# Designing an antibody Fv against the RQC P-site tRNA stabilizing factor

The target is the RQC P-site tRNA stabilizing factor from Bacillota. Its site is strongly basic: K8, R11, K14, R15, K68 and K69 lie alongside a nonpolar patch formed by I13, V18, A22 and F51.

Target sequence: MRLDKYLKVSRLIKRRTVARQACDGGRIVVNGKLAKASTKVSIDDIIEINFGNKSVKVQVLKIKDTSKKDEAEELFKYL

Starting Fv: VH: EVQLVESGGGLVQPGGSLRLSCAASGFTFGIEYLDWVRQAPGKGLEWVADVAVQFGIMIYNQRFKGRFTLSVDRSKNTLYLQMNSLRAEDTAVYYCAREDESTFGIAYWGQGTLVTVSS VL: DIQMTQSPSSLSASVGDRVTITCKASQDVDDDLAWYQQKPGKAPKLLIYSASKLYTGVPSRFSGSGSGTDFTLTISSLQPEDFATYYCQQDDGDTLTFGQGTKVEIK

Predicted complex (target, then binder):
Amino acid sequence: MRLDKYLKVSRLIKRRTVARQACDGGRIVVNGKLAKASTKVSIDDIIEINFGNKSVKVQVLKIKDTSKKDEAEELFKYL
Amino acid sequence: EVQLVESGGGLVQPGGSLRLSCAASGFTFGIEYLDWVRQAPGKGLEWVADVAVQFGIMIYNQRFKGRFTLSVDRSKNTLYLQMNSLRAEDTAVYYCAREDESTFGIAYWGQGTLVTVSS
Amino acid sequence: DIQMTQSPSSLSASVGDRVTITCKASQDVDDDLAWYQQKPGKAPKLLIYSASKLYTGVPSRFSGSGSGTDFTLTISSLQPEDFATYYCQQDDGDTLTFGQGTKVEIK
Repeated sequence: MRLDKYLKVSRLIKRRTVARQACDGGRIVVNGKLAKASTKVSIDDIIEINFGNKSVKVQVLKIKDTSKKDEAEELFKYL
Repeated sequence: EVQLVESGGGLVQPGGSLRLSCAASGFTFGIEYLDWVRQAPGKGLEWVADVAVQFGIMIYNQRFKGRFTLSVDRSKNTLYLQMNSLRAEDTAVYYCAREDESTFGIAYWGQGTLVTVSS
Repeated sequence: DIQMTQSPSSLSASVGDRVTITCKASQDVDDDLAWYQQKPGKAPKLLIYSASKLYTGVPSRFSGSGSGTDFTLTISSLQPEDFATYYCQQDDGDTLTFGQGTKVEIK
């Protein structure tokens, strides 16, 4: 699954356009490497989201094409 | 408690400019968005733009592209809407709003500020 | 953009009536739909989020249903304070869009 889609489906980033722009701006790291919007996401990947003055790390637990808001909480865990 | 206070509305001539301010208090930055939503007299709600605050990424309704610009002053916890090349059709109450981080619904609204564009 | 079409545009009802308002999205928005109530001269209030979930402090007579493109707001027993305009809003796409509104008038 593309990183920008995963970020949106997991509700880590509400909109896919914002997820893509965050990737293009160098704000997203996957497994220690700067990621592109098209980066393929796999289970157990570590995603770091750089919010400027802080960052958040999550581990990918599940990958689904669609999610309701309640299901999105199951797709990752905070580190 | 979350509070949003808009200011900067008023009477302006067509072609003029106006800067709206939204002073926000009572919340911490997360995955929430801050929005501008307008409502022309007797009309429905129209989304203008928002910002993903922690990224500083702005998304605009294309109807206002090139005329309206968002900015954020994080030190003052204030969102600005710079409106240029104003037209009569821009006459509206402008609401500052915040999406709730747990629901993503727009749970917090200011009282609105009236912008009147008239010659 | 995702267009949101509400039906009806207005309605008149009596206190105690069951009121149903529909909202149709031009494309699939999953459950990323909210409902708002707005009274004259006031800011909107969030009623329903995620299509069917009641926001805090909202009376239980309000309910929402649907997913994908077809959504419904129901007021099970209309009260005098429910005189207002109701808006649906999607936030699944790249931009936010509101329905045109449904004005509910008390007979």

All structures and binding effects here come from computation, not experiment. Numbering runs sequentially along each chain. Antibody residues are labelled heavy or light, and the rest are the target's. Each mutant is built on and compared with the baseline, the best design so far.

## 1. Heavy F29→V and light L96→N

Heavy F29 has no persistent target contact, and light L96 only grazes K14 and R15. With these replacements, the modelled interface is about as stable as before. Heavy V29 stays out of contact, while light N96 hydrogen-bonds to R15, apparently for little net gain. The baseline stands.

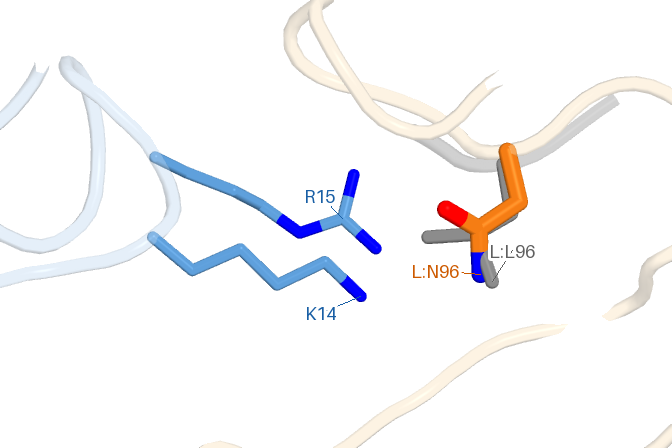
Light L96→N beside K14 and R15, with the old side chain gray, the new one orange and target residues blue. Throughout, dashed lines are the polar contacts of just the one model drawn; the text counts only contacts that most of the models share.

## 2. Heavy I59→Y and light T95→V

Heavy I59 rests against T17 and V18, and light T95 brushes R15. This mutant is predicted to bind far more weakly and is dropped. It has no reliable docked structure, so contacts cannot explain the loss, though tyrosine may be too bulky here.

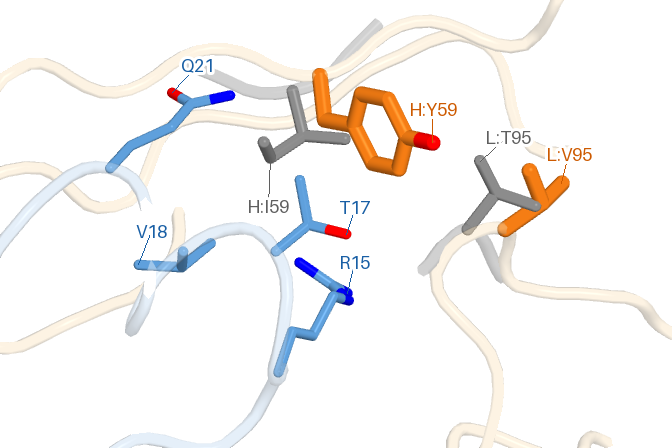
Heavy I59→Y and light T95→V, with R15, T17, V18 and Q21.

## 3. Heavy D50→H and light D91→S

Heavy D50 forms a salt bridge with R15, and light D91 with K14. The mutant is computed to bind about equally well, so the baseline stays. The Fv shifts: heavy H50 packs and hydrogen-bonds against R15, and light S91 makes only glancing contacts. Heavy D35 and heavy E99 now pair with R15, perhaps compensating for the missing acids.

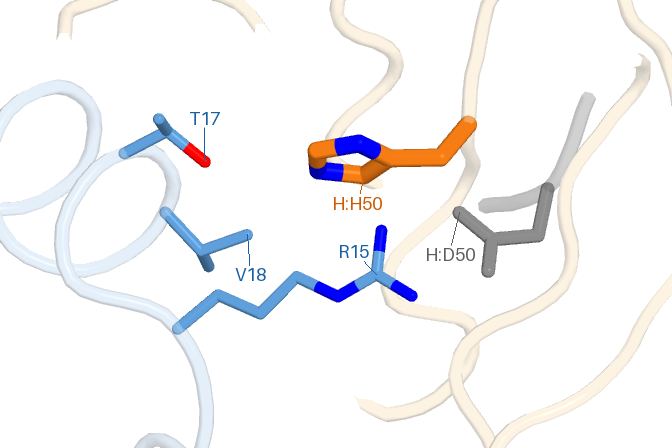
Heavy D50→H, with R15, T17 and V18.

## 4. Light D30→I and light L96→Y

Light D30 skims T66, and light L96 is at the fringe of K14 and R15. The pair seems to enhance predicted affinity and becomes the baseline. Light I30 lies against T66 and K68, while light Y96 hydrogen-bonds to K14 and R15 and packs against R15. Both plausibly fill underused space, tyrosine supplying a hydroxyl as well as a ring, but their contributions cannot be separated.

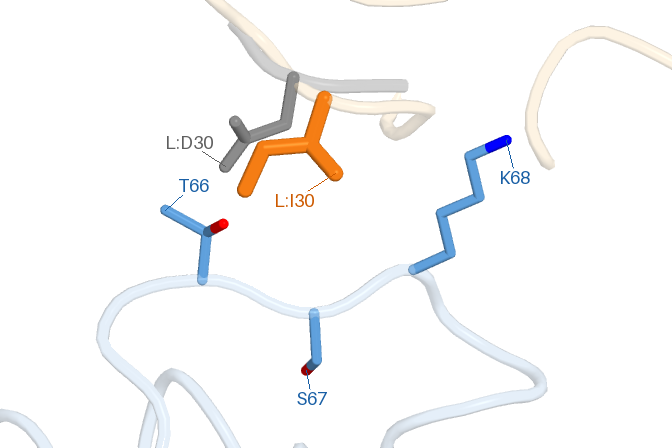
Light D30→I, with T66, S67 and K68.

## 5. Heavy T103→E and light I30→L

Heavy T103 only just reaches K69, and light I30 sits on T66 and K68. These replacements are expected to lower affinity and are not kept. Heavy E103 bonds to K14 through its backbone but gains no salt bridge. Light L30 merely brushes D65 and S67, suggesting that side-chain shape matters here.

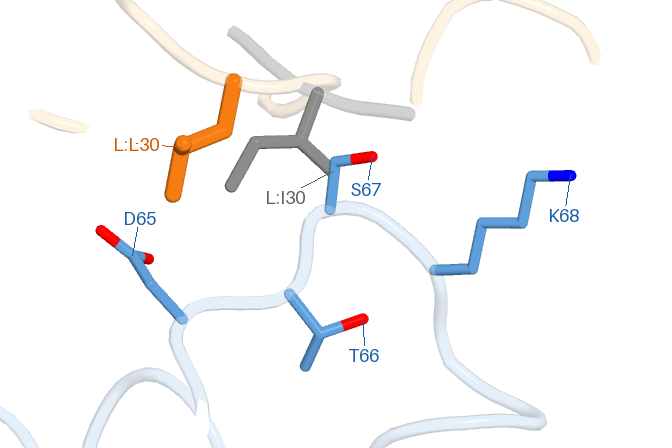
Light I30→L, with D65, T66, S67 and K68.

## 6. Heavy F104→Q and light D32→W

Heavy F104 contacts R11, K14 and K69, and light D32 forms a salt bridge with R11. The mutant is predicted to be a better binder and takes over as baseline. Heavy Q104 retains packing and a backbone hydrogen bond with K14, while light W32 lies against R11 and K14. An indole suits long, cationic side chains, and the smaller glutamine may make room for it.

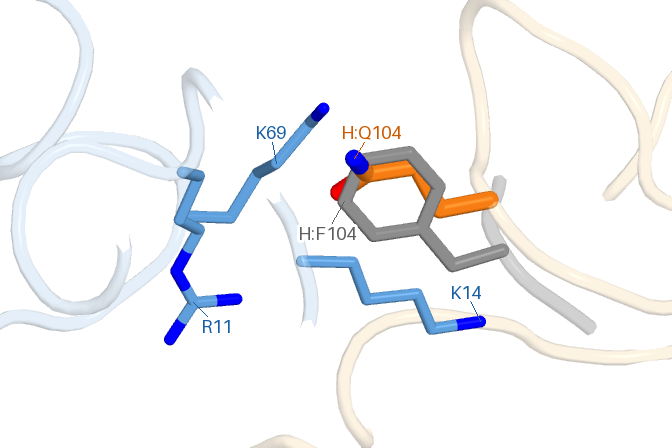
Heavy F104→Q, with R11, K14 and K69.

## 7. Light W32→Q and light D92→Y

Light W32 covers R11 and K14, and light D92 is salt-bridged to K8. The computed interface is roughly as stable after both replacements, leaving the baseline in place. Light Q32 still contacts R11. Light Y92 keeps a backbone hydrogen bond to K8 and packs against it, so packing may substitute for charge pairing.

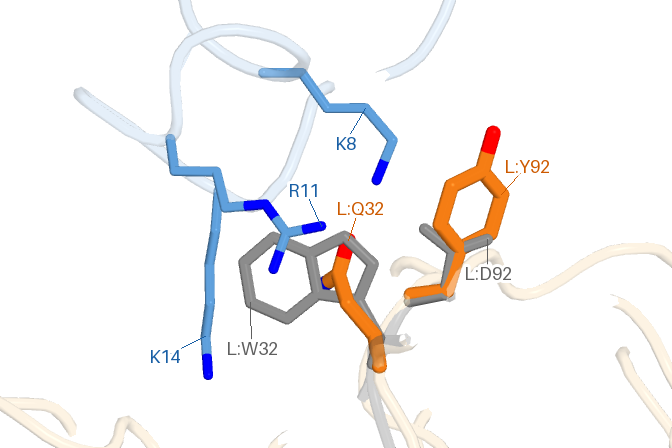
Light W32→Q and light D92→Y, with K8, R11 and K14.

## 8. Heavy G30→E and heavy I59→M

Heavy G30 makes no lasting contact, while heavy I59 touches R15 and V18. Predicted binding diminishes, and the mutant is set aside. Heavy E30 finds no partner. Heavy M59 adds contact with T17, but heavy Y33 loses its packing on K14. That loss, or methionine's flexibility, could contribute.

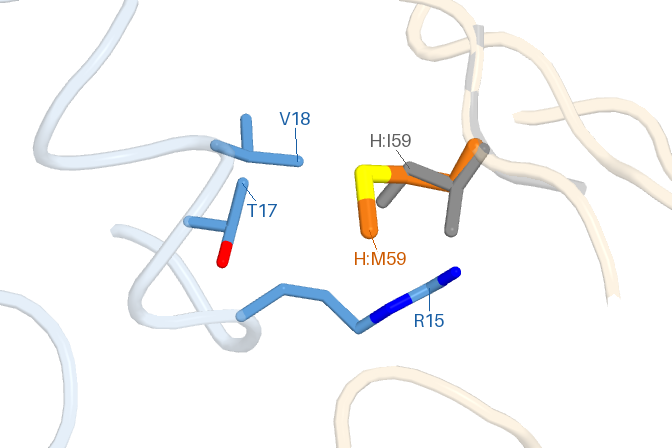
Heavy I59→M, with R15, T17 and V18.

## 9. Heavy G30→P and light D31→G

Heavy G30 is clear of the target, whereas light D31 pairs with R11, packs against K68 and hydrogen-bonds to the K69 backbone. The mutant is modelled to bind far worse and is discarded. Heavy P30 reaches F51, but light G31 holds none of the aspartate's contacts. Their loss is the likelier cause, although proline may also strain the heavy loop.

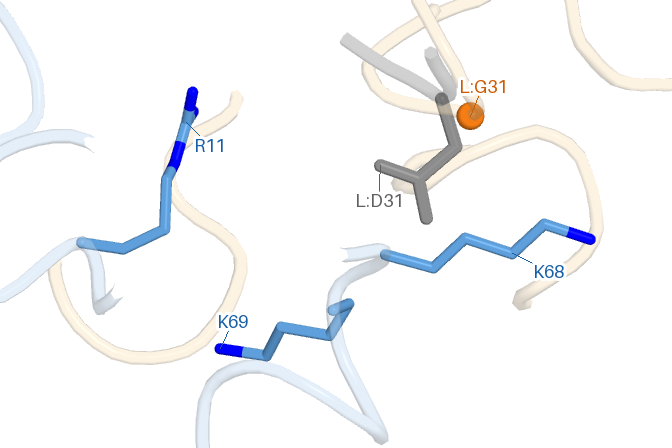
Light D31→G, with R11, K68 and K69.

## 10. Heavy Y33→F and heavy E99→L

Heavy Y33 lies against K14, R15 and V18, and heavy E99 forms a salt bridge with K14. Together the replacements sharply diminish computed affinity, and neither is retained. Heavy F33 preserves the ring's packing, while heavy L99 touches K14 without balancing its charge. The light D31 bridge to R11 also disappears. Lost charge pairing probably matters most, though the missing hydroxyl could contribute.

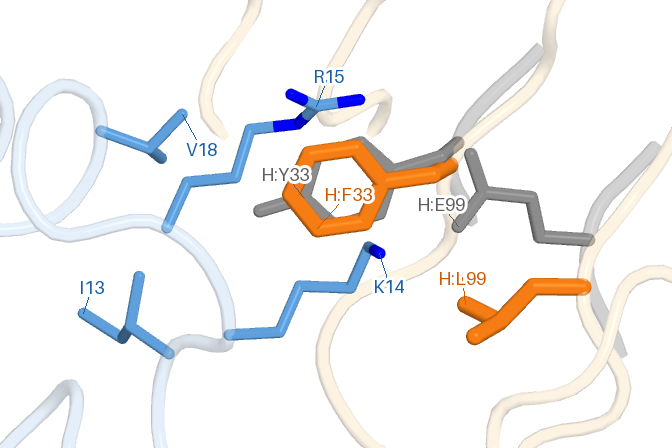
Heavy Y33→F and heavy E99→L, with I13, K14, R15 and V18.

## 11. Heavy G30→A and heavy Q104→M

Heavy G30 has no stable partner, and heavy Q104 packs and hydrogen-bonds with K14. Affinity is expected to fall, so the baseline holds. Heavy A30 grazes N53, and heavy M104 keeps the K14 contacts while adding R11. Contacts explain little here, though light D91 loses its packing on K14. Every mutant replacing heavy G30 has fared worse, so the loop may prefer glycine.

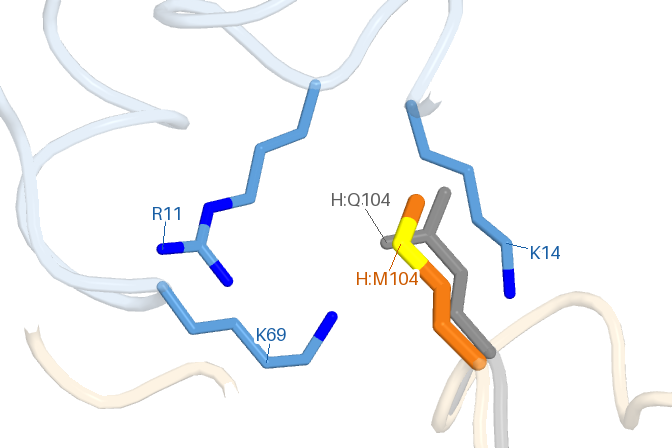
Heavy Q104→M, with R11, K14 and K69.

## 12. Heavy G105→A and light K53→Y

Heavy G105 does not engage the target, while light K53 touches K69 and is salt-bridged to D70. The prediction is a better binder, which becomes the baseline. Heavy A105 just reaches K14. Light Y53 gives up the bridge but packs against K69, joined by light Y49. Removing a positive charge beside K69 may help, as may alanine stiffening the heavy loop.

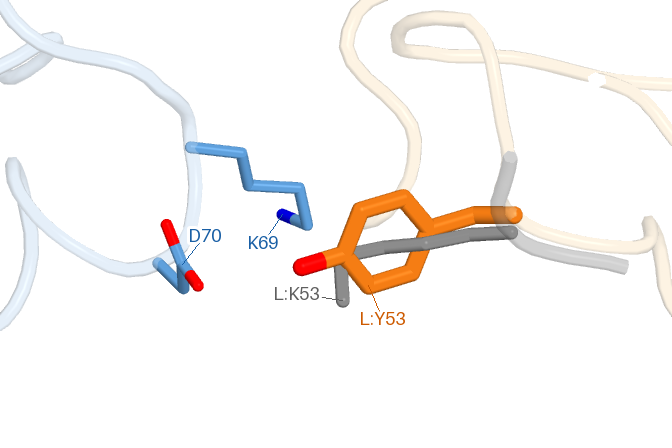
Light K53→Y, with K69 and D70.

## 13. Heavy Q54→S and light D31→Q

Heavy Q54 contacts F51 and bonds to R27 through its backbone; light D31 engages R11, K68 and K69. The modelled interface is far less stable, and the mutant is dropped. The Fv shifts, leaving heavy S54 with only F51 and light Q31 hydrogen-bonded to S67. As with glycine, the missing carboxylate at light 31 is the leading suspect.

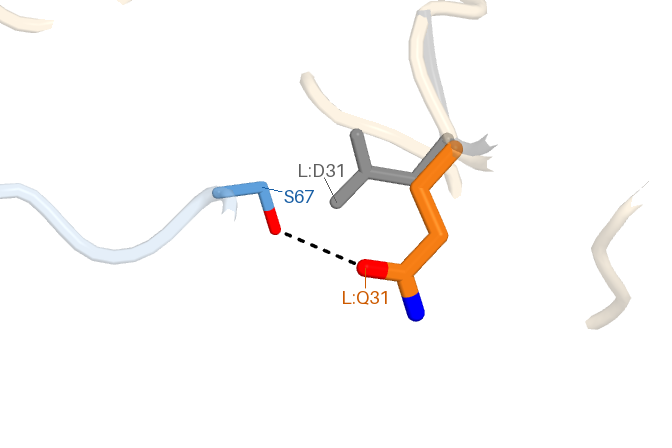
Light D31→Q near S67, with the old binder superimposed on the new pose.

## 14. Heavy F55→A and light Y53→H

Heavy F55 nestles among I13, V18, A22, R27 and F51, and light Y53 rests on K69. Predicted binding is essentially unchanged, as is the baseline. Heavy A55 keeps F51 and gains a backbone hydrogen bond to R27, while light H53 hydrogen-bonds to D70. These bonds and a new salt bridge from heavy E101 to the target's K54 may offset the lost packing.

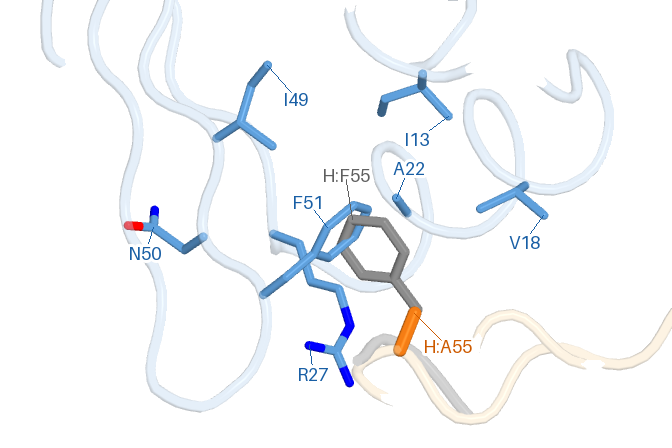
Heavy F55→A, with I13, V18, A22, R27, I49, N50 and F51.

## 15. Heavy I31→W and light I30→Y

Heavy I31 touches F51, and light I30 lies on T66 and K68. This mutant is computed to bind much worse and is not kept. Heavy W31 contacts F51 and K54. Light Y30 leaves T66 and K68 to hydrogen-bond with K5, and light D31 also loses K68. Disrupted packing there is a plausible cause, though tryptophan may share the blame.

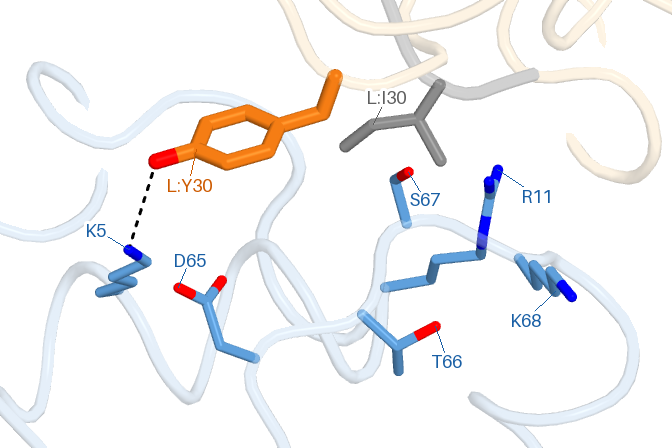
Light I30→Y, with K5, R11, D65, T66, S67 and K68.

## The resulting design

The best design is mutant 12, carrying heavy F104→Q and G105→A with light D30→I, D32→W, K53→Y and L96→Y. Its interface is modelled with confidence, and it is predicted to bind far better than the starting Fv.

Final Fv: VH: EVQLVESGGGLVQPGGSLRLSCAASGFTFGIEYLDWVRQAPGKGLEWVADVAVQFGIMIYNQRFKGRFTLSVDRSKNTLYLQMNSLRAEDTAVYYCAREDESTQAIAYWGQGTLVTVSS VL: DIQMTQSPSSLSASVGDRVTITCKASQDVIDWLAWYQQKPGKAPKLLIYSASYLYTGVPSRFSGSGSGTDFTLTISSLQPEDFATYYCQQDDGDTYTFGQGTKVEIK

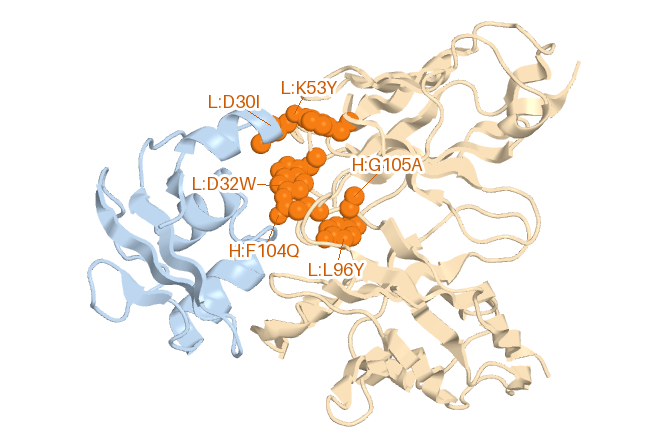
The final complex, with the target pale blue, the binder pale orange and side chains that differ from the start as orange spheres.

## What this target wants

Because replacements come in pairs, preferences at single positions remain inferences. The predictions favor acids at light 31 and heavy 99, facing R11 and K14. Other salt bridges, from heavy D50, light D91 and light D92, appear replaceable when new contacts compensate.

Around these charges, the models favor aromatics against the long basic side chains: heavy Y33 and light Y96 at K14 and R15, light W32 at R11 and K14, and light Y53 at K69. Polar alternatives at light 32 and light 53 seem tolerated, and glutamine suits heavy 104.

Isoleucine is favored at light 30, against T66 and K68, and at heavy 59, against V18. Heavy F55 covers the nonpolar patch but may be dispensable. The predictions argue against neutralizing light D31 or heavy E99, reshaping or enlarging either isoleucine, and replacing heavy G30.